# Side-chain swaps in a nanobody against a Rhodococcus SHSP domain protein

The target was a small heat shock protein (SHSP) domain-containing protein from Rhodococcus: MAWPIGRHADMAQSDPFRIWDSWTPPVTVEETADSYVVEAEVPGVPRENIDVNLSGNELSIEGEITERKRVGLIRHQTRRTGQFRYRATLPGEVDGDKVAALLENGMLRVEIGKAEAARARRIEITSG

The starting binder was a nanobody: DVQLVESGGGLVHPGGSLRLSCAASGRTSSVKGMGWFRQAPGKDREFVAAIGWLGGITYYADSVQGRFTISRDNDKNSVYLQMNSLKPEDTAVYYCAATRRILLSDNEKDYDYWGRGTQVTVSS

A model of the two together, with the target as the first chain:
């Protein structure tokens, strides 16, 4: 029933400054003793369409799902496409040299090392 | 800028093992990942394996999965490729490569720095 879209997506109502909102993928952020681990669900997104950046303690994950060519009429759609974005300020200081990410099976995994001073410590007591 | 030097190539019988090393020097703080590519005679260069800073992120080509292991020394700017159960099809020049991209890739165009390569020959 009625999603609030016009016929033909408001092509008759010119708006040269459409505000393009990106969607946010589902994300888990995990903190370990030495790191932050961020997992984002980005099914169907090729590696070249994803940017992962870390500036200070701010992580950004951005990208785009490109529409495939279609020959039919879309009757129903709940799958998100187009631009996506996730940004997070990590709660502690991080080491910008200790970051890596991998895309596998539609899951983007980013591992970010904590700065030395922010890492959890185990205190070992030795009798000498 | 960043210089990569491979070592450890050689001649080995089928079923044998070799360990390749790649030492990085220069402005290595910009390097986010390192990997290996290979090129057999008459073929395009193809991805073999890549590893990120934290060592827990590794990525392998299907053709080497289970036989090759990429690793790195966190105290040194060195990456290793342990190659086991070698086959004649593994014969190639193996190149070390480094990327400034956080997201590891199997596309050679995403790698900014390249070594000169080391020959691996698997032959009876």
């Amino acid at each position: 029933m009625a999603w609030p879209i016009g016929r033909h997506a408001d092509m008759a109502q010119s708006d040269p400054f459409r505000i393009w909102d990106s969607w946010t993928p589902p994300v888990t952020v995990e903190e370990t003793a030495d790191s932050y681990v961020v997992e984002a669900e980005v099914p169907g997104v090729p590696r070249e369409n994803i940017d992962v950046n870390l500036s200070g303690n701010e992580l950004s994950i951005e990208g785009e799902i490109t529409e495939r060519k279609r020959v039919g009429l879309i009757r129903h759609q709940t799958r998100r496409t187009g631009q996506f974005r996730y940004r997070a300020t990590l709660p502690g200081e991080v080491d910008g040299d200790k970051v890596a990410a991998l895309l596998e099976n539609g899951m983007l995994r980013v591992e970010i090392g904590k700065a030395e001073a922010a890492r959890a410590r185990r205190i070992e007591i030795t009798s000498g | 800028d960043v210089q990569l030097v491979e070592s450890g190539g050689g001649l080995v019988h089928p079923g044998g093992s070799l360990r390749l090393s790649c030492a990085a020097s220069g402005r290595t703080s910009s390097v986010k990942g390192m990997g290996w590519f290979r090129q057999a005679p008459g073929k395009d260069r193809e991805f073999v394996a890549a590893i990120g800073w934290l060592g827990g992120i590794t990525y392998y080509a299907d053709s080497v999965q289970g036989r090759f292991t990429i690793s790195r020394d966190n105290d040194k700017n060195s990456v290793y490729l342990q190659m086991n159960s070698l086959k004649p099809e593994d014969t190639a020049v193996y190149y070390c490569a480094a990327t400034r991209r956080i997201l590891l890739s199997d596309n050679e165009k995403d790698y900014d720095y390249w070594g000169r390569g080391t020959q691996v020959t698997v032959s009876s």

Residues are numbered sequentially along each chain, without an antibody numbering scheme. All structures and outcomes were computed, and none was confirmed by experiment.

The site lay around the target strand running from Val99 to Leu103. In the binder's CDR3 loop, Ile102 and Leu104 formed backbone hydrogen bonds with target Ala101, while Asp106 made a salt bridge with target Arg47 in a nearby loop. CDR2 met target Lys98, Ala100, Leu102 and Glu111, among others, and Lys32 of CDR1 reached target Gly96 and Val99.

1. The first step, Y59W in CDR2, improved predicted binding over the starting design. Binder Tyr59 had rested against target Arg47 and Leu102 and formed a hydrogen bond with the arginine. Tryptophan gave up that bond but kept both neighbours. Its broader ring probably covered the leucine and the arginine's long side chain well enough to repay the loss. This design became the current lead.

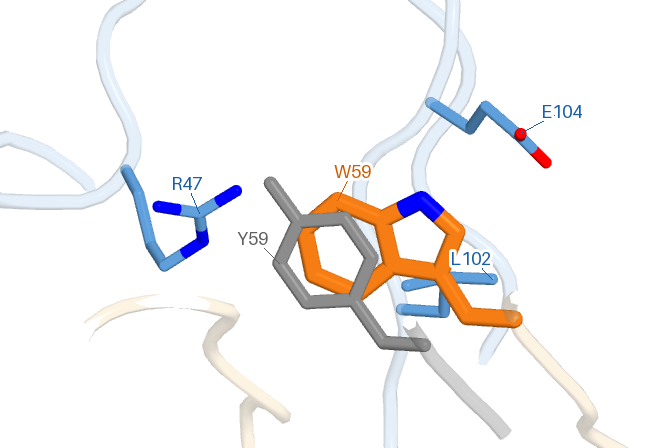
Y59W, with the old side chain in gray, the new one in orange, and target Arg47, Leu102 and Glu104 in blue. Dashes in these pictures mark polar contacts in a single prediction; the text follows the consensus of the predictions, so the two can differ.

2. The swap G52N, also in CDR2, was predicted to weaken binding greatly. Binder Gly52 had only grazed target Ala100, and with asparagine there the nanobody could not be placed reliably on the target. There may have been too little room for a side chain, or the loop may have needed glycine's backbone freedom. Glycine stayed.

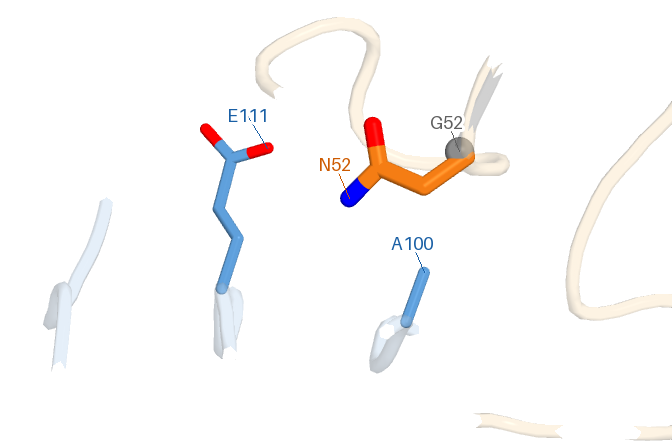
G52N laid onto the earlier design's pose, beside target Ala100 and Glu111.

3. With L104D in CDR3, the design scored far below the current lead and was set aside. Binder Leu104 had used its backbone to hydrogen-bond with target Arg47 and Ala101. Aspartate has the same backbone groups, yet the variant yielded no dependable complex, so those bonds alone did not explain the result. A short, charged side chain may have disturbed the loop shape that presented them.

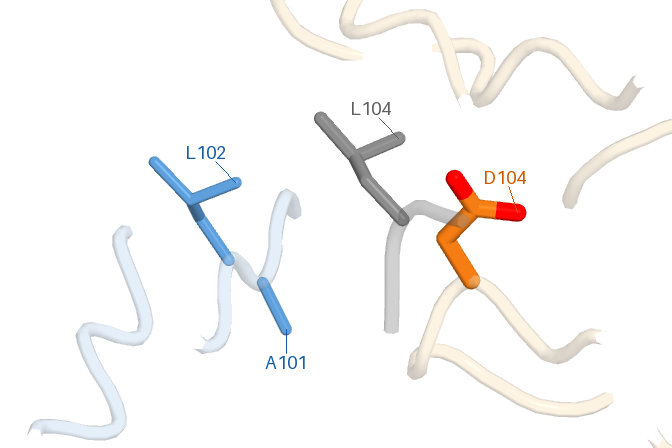
L104D, shown with target Ala101 and Leu102.

4. Next door in CDR3, L103R sharply reduced predicted binding. Binder Leu103 had nestled against target Arg47, Ala101, Leu102 and Leu103. Arginine still touched the first two, but it lost the target's leucines and brought its positive charge close to Arg47. Lost hydrophobic contact and charge repulsion could both have contributed, and the swap was dropped.

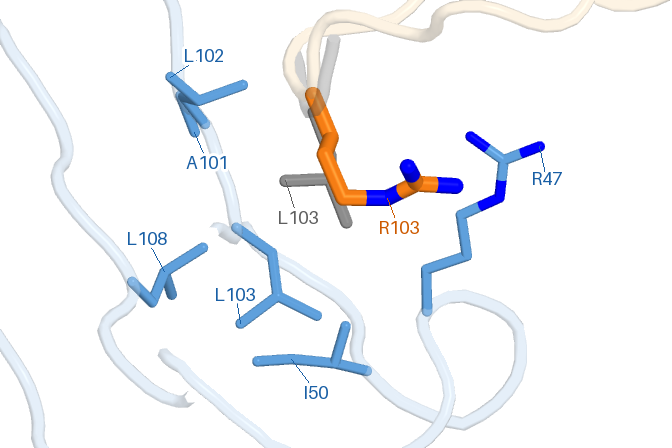
L103R among target Arg47, Ile50, Ala101, Leu102, Leu103 and Leu108.

5. This step made the CDR3 swap S105L, and predicted binding fell steeply. Binder Ser105 had made only glancing contact with target Arg47, and the leucine variant had no trustworthy arrangement to inspect. Since so little direct contact was at stake, the added bulk may have crowded the loop or its surroundings. The current lead kept its serine.

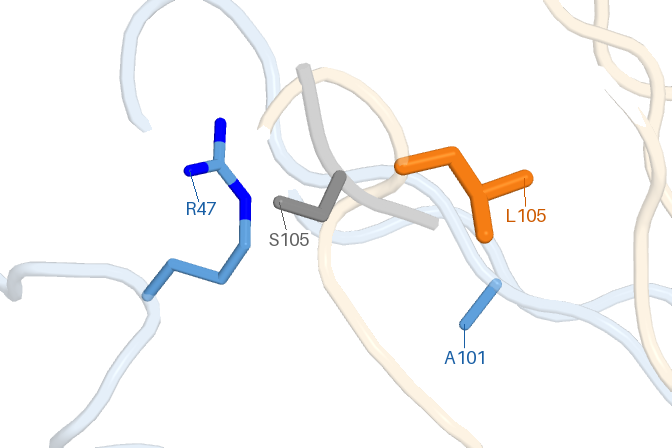
S105L superimposed on the earlier design's pose, with target Arg47 and Ala101.

6. The swap I102E, again in CDR3, scored far below the current lead. Binder Ile102 had laid its side chain against target Val52, Val99 and Ala100 while its backbone paired with target Ala101. Glutamate left the binding geometry unresolved and was not kept. A carboxylate is costly to remove from water, and this nonpolar patch probably offered nothing in return.

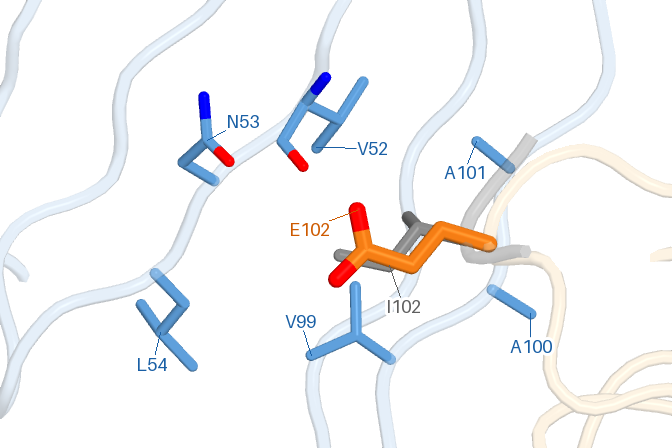
I102E with target Val52, Asn53, Leu54, Val99, Ala100 and Ala101.

7. Back at binder position 103, L103N was predicted to weaken binding by a wide margin. Whereas leucine had sat against target Arg47 and the stretch from Ala101 to Leu103, the asparagine variant could not be positioned with confidence. Asparagine is neutral and close to leucine in size, which suggested that polarity was harmful here even without a charge clash. Leucine remained.

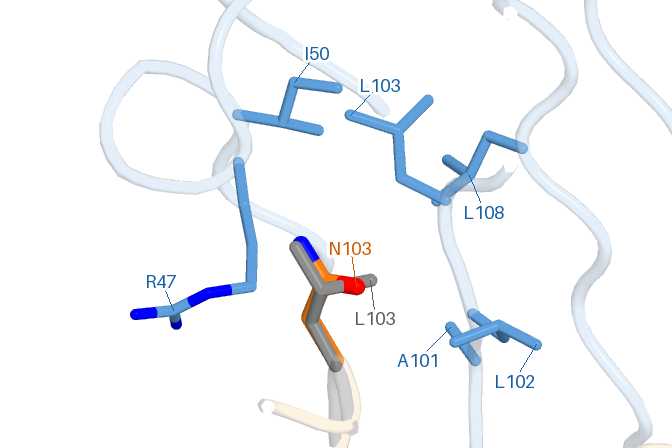
L103N surrounded by target Arg47, Ile50, Ala101, Leu102, Leu103 and Leu108.

8. In CDR2, I57K greatly reduced predicted binding. Binder Ile57 had spanned two target strands, touching Ala101 and Leu102 on one and Arg109, Val110 and Glu111 on the other, with a hydrogen bond from its backbone to Glu111. Lysine could in principle pair with that glutamate, but no reliable complex emerged. The position seemed to suit a compact nonpolar group, and isoleucine was retained.

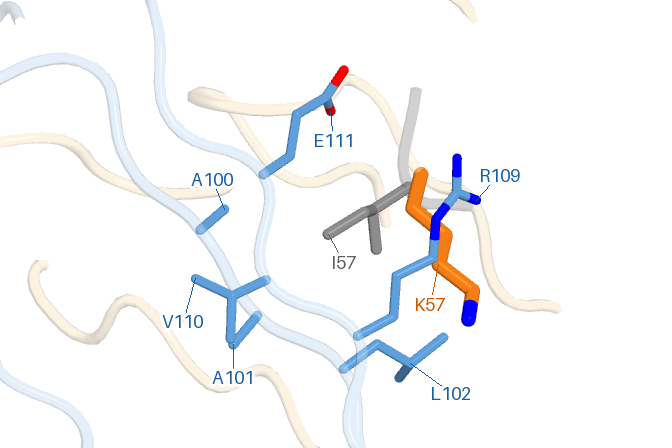
I57K laid onto the earlier design's pose, with target Ala100 to Leu102 and Arg109 to Glu111.

9. The CDR3 swap S105R left the design scoring far below the current lead, so it was discarded. Arginine leaned on target Arg47, which serine had only brushed. Over in CDR2, binder Leu54 gained contact with target Lys98 and Ile112, while binder Gly56 lost its backbone hydrogen bond to target Glu111. Neighbouring positive charges may have hurt, but uncharged leucine had also fared badly, making size the likelier common cause.

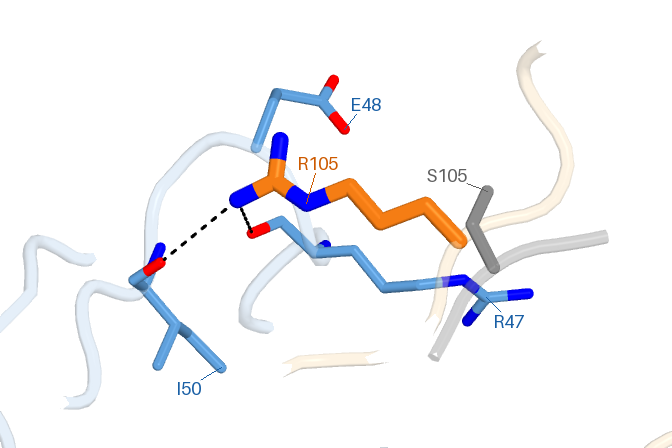
S105R near target Arg47, Glu48 and Ile50.

10. With I57S in CDR2, predicted binding was much reduced, and the current lead stood. The variant's placement was too uncertain to read contacts from. Serine is small and polar, and presumably could not fill the space that isoleucine had occupied between target Leu102, Arg109 and Glu111. Together with the lysine result, this pointed to a need for hydrophobic bulk.

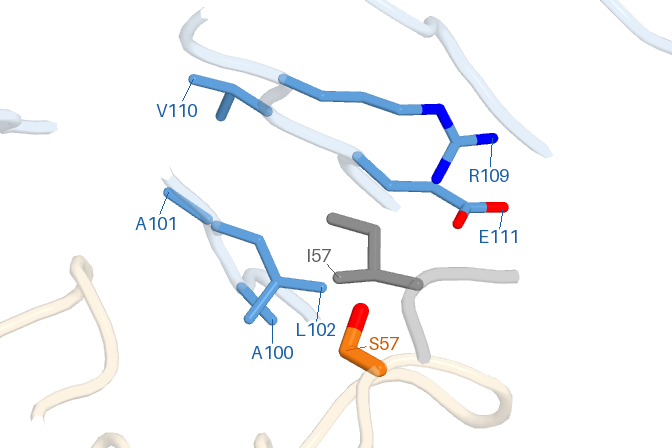
I57S beside target Ala100 to Leu102 and Arg109 to Glu111.

11. The swap S30G in CDR1 was predicted to strengthen binding. Binder Ser30 had made no lasting contact with the target. Glycine formed a hydrogen bond from its backbone to target Asp97, and the neighbouring binder Ser29 gained one to the same residue. Glycine can adopt backbone angles that other residues resist, which may have let the loop turn toward the aspartate. The swap joined Y59W in the current lead.

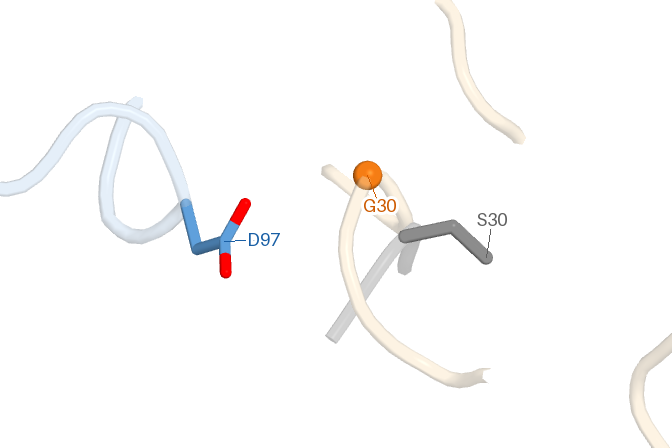
S30G, shown with target Asp97.

12. At this step, T58W in CDR2 reduced predicted binding. Binder Thr58 had hardly reached target Leu102, and the much larger tryptophan did no more, so the contacts did not explain the decline. The side chain probably pointed away from the target, unlike those of binder Ile57 and Trp59 on either side. Threonine stayed.

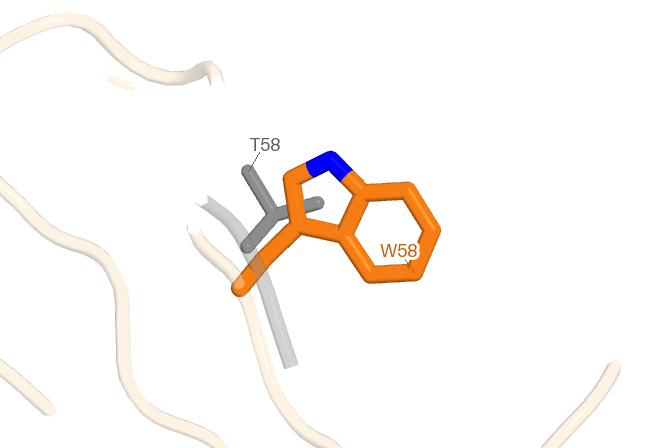
T58W, with no target residue close enough to be drawn.

13. Carrying L54S in CDR2, the design scored above the current lead. Binder Leu54 had lain against target Lys98 and Glu111, a greasy side chain beside charged ones. Serine instead formed a hydrogen bond with Glu111. The adjacent binder Trp53 also gained contact with target Ser35 and Ala100, plus a hydrogen bond to the backbone of Glu111. The smaller, polar residue apparently suited its surroundings and let the tryptophan settle in. It was carried forward with Y59W and S30G.

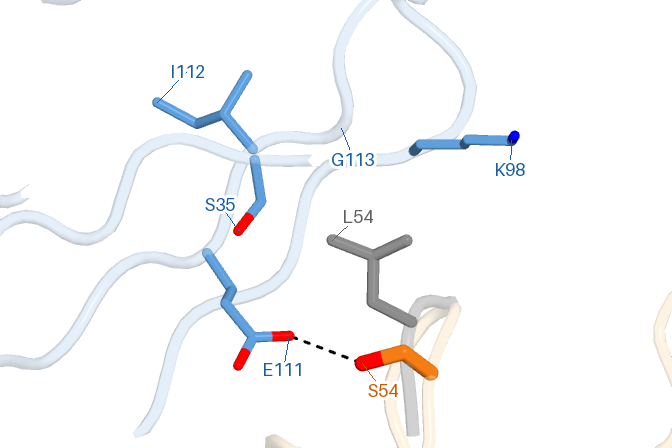
L54S with target Ser35, Lys98, Glu111, Ile112 and Gly113.

14. Nearby in CDR2, G52S was predicted to weaken binding severely and was not adopted. Serine skimmed target Ala100 just as glycine had, but contacts disappeared elsewhere. Binder Trp53 lost its contact with target Ser35 and its hydrogen bond to the backbone of target Lys98, and binder Ser29 lost its bond to target Asp97. With the asparagine result, this suggested that even a small side chain here disturbed how the loops were seated.

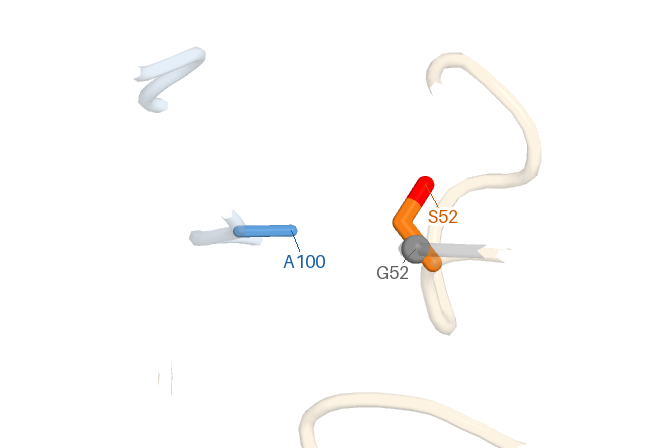
G52S next to target Ala100.

15. The CDR3 swap L103E scored far below the current lead. Leucine had fitted against target Arg47, Ile50, Ala101 and Leu102, whereas glutamate made only faint contacts in that area and formed no salt bridge with Arg47. Backbone hydrogen bonds from binder Leu104 to target Arg47 and from binder Gly30 to target Asp97 vanished, as did the contact of binder Ile102 with target Asn53. Positive, neutral and negative polar replacements had all fared badly, most likely because none supplied leucine's nonpolar surface.

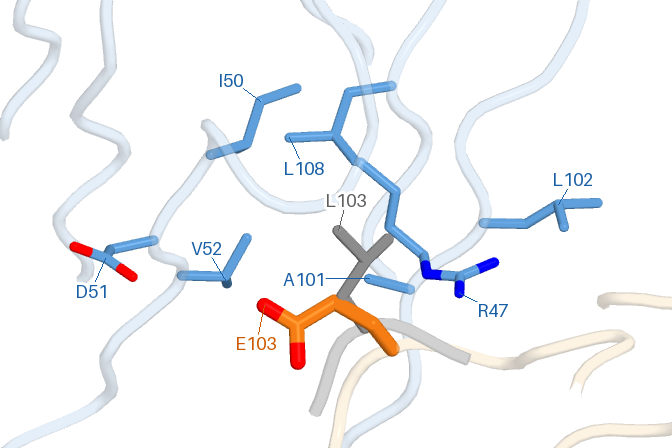
L103E among target Arg47, Ile50, Asp51, Val52, Ala101, Leu102 and Leu108.

The best design overall came from step 13 and combined S30G, L54S and Y59W. Its predicted binding was greatly improved over the start, and its interface was modelled with confidence.

Its sequence was: DVQLVESGGGLVHPGGSLRLSCAASGRTSGVKGMGWFRQAPGKDREFVAAIGWSGGITWYADSVQGRFTISRDNDKNSVYLQMNSLKPEDTAVYYCAATRRILLSDNEKDYDYWGRGTQVTVSS

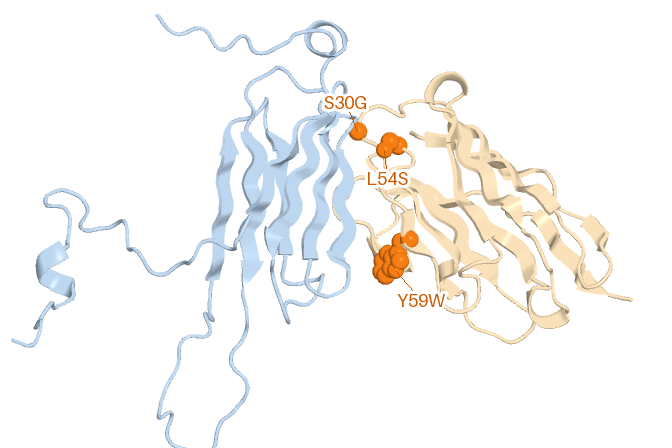
The whole final complex, with the target in pale blue, the binder in pale orange and the side chains that differ from the start as orange spheres.

So what did this target want from a binder? The predictions favored a hydrophobic centre along the target strand around Ala101. Binder Ile57, Ile102 and Leu103 supplied branched nonpolar side chains, while the backbones of binder Ile102 and Leu104 paired with that strand. Large aromatic rings flanked this centre, with binder Trp59 against target Arg47 and Leu102, and binder Trp53 spread over target Lys98 to Ala100 and Glu111 to Gly113. At the acidic edges, small residues able to form hydrogen bonds were preferred: binder Ser54 for target Glu111, and binder Ser29 and the backbone of Gly30 for target Asp97.

The predictions disfavored polar or charged replacements at binder positions 57, 102, 103 and 104, even where an opposite charge lay nearby on the target. They also disfavored added bulk at binder Gly52, Thr58 and Ser105, although those residues scarcely met the target, and at position 52 even serine appeared to be too much.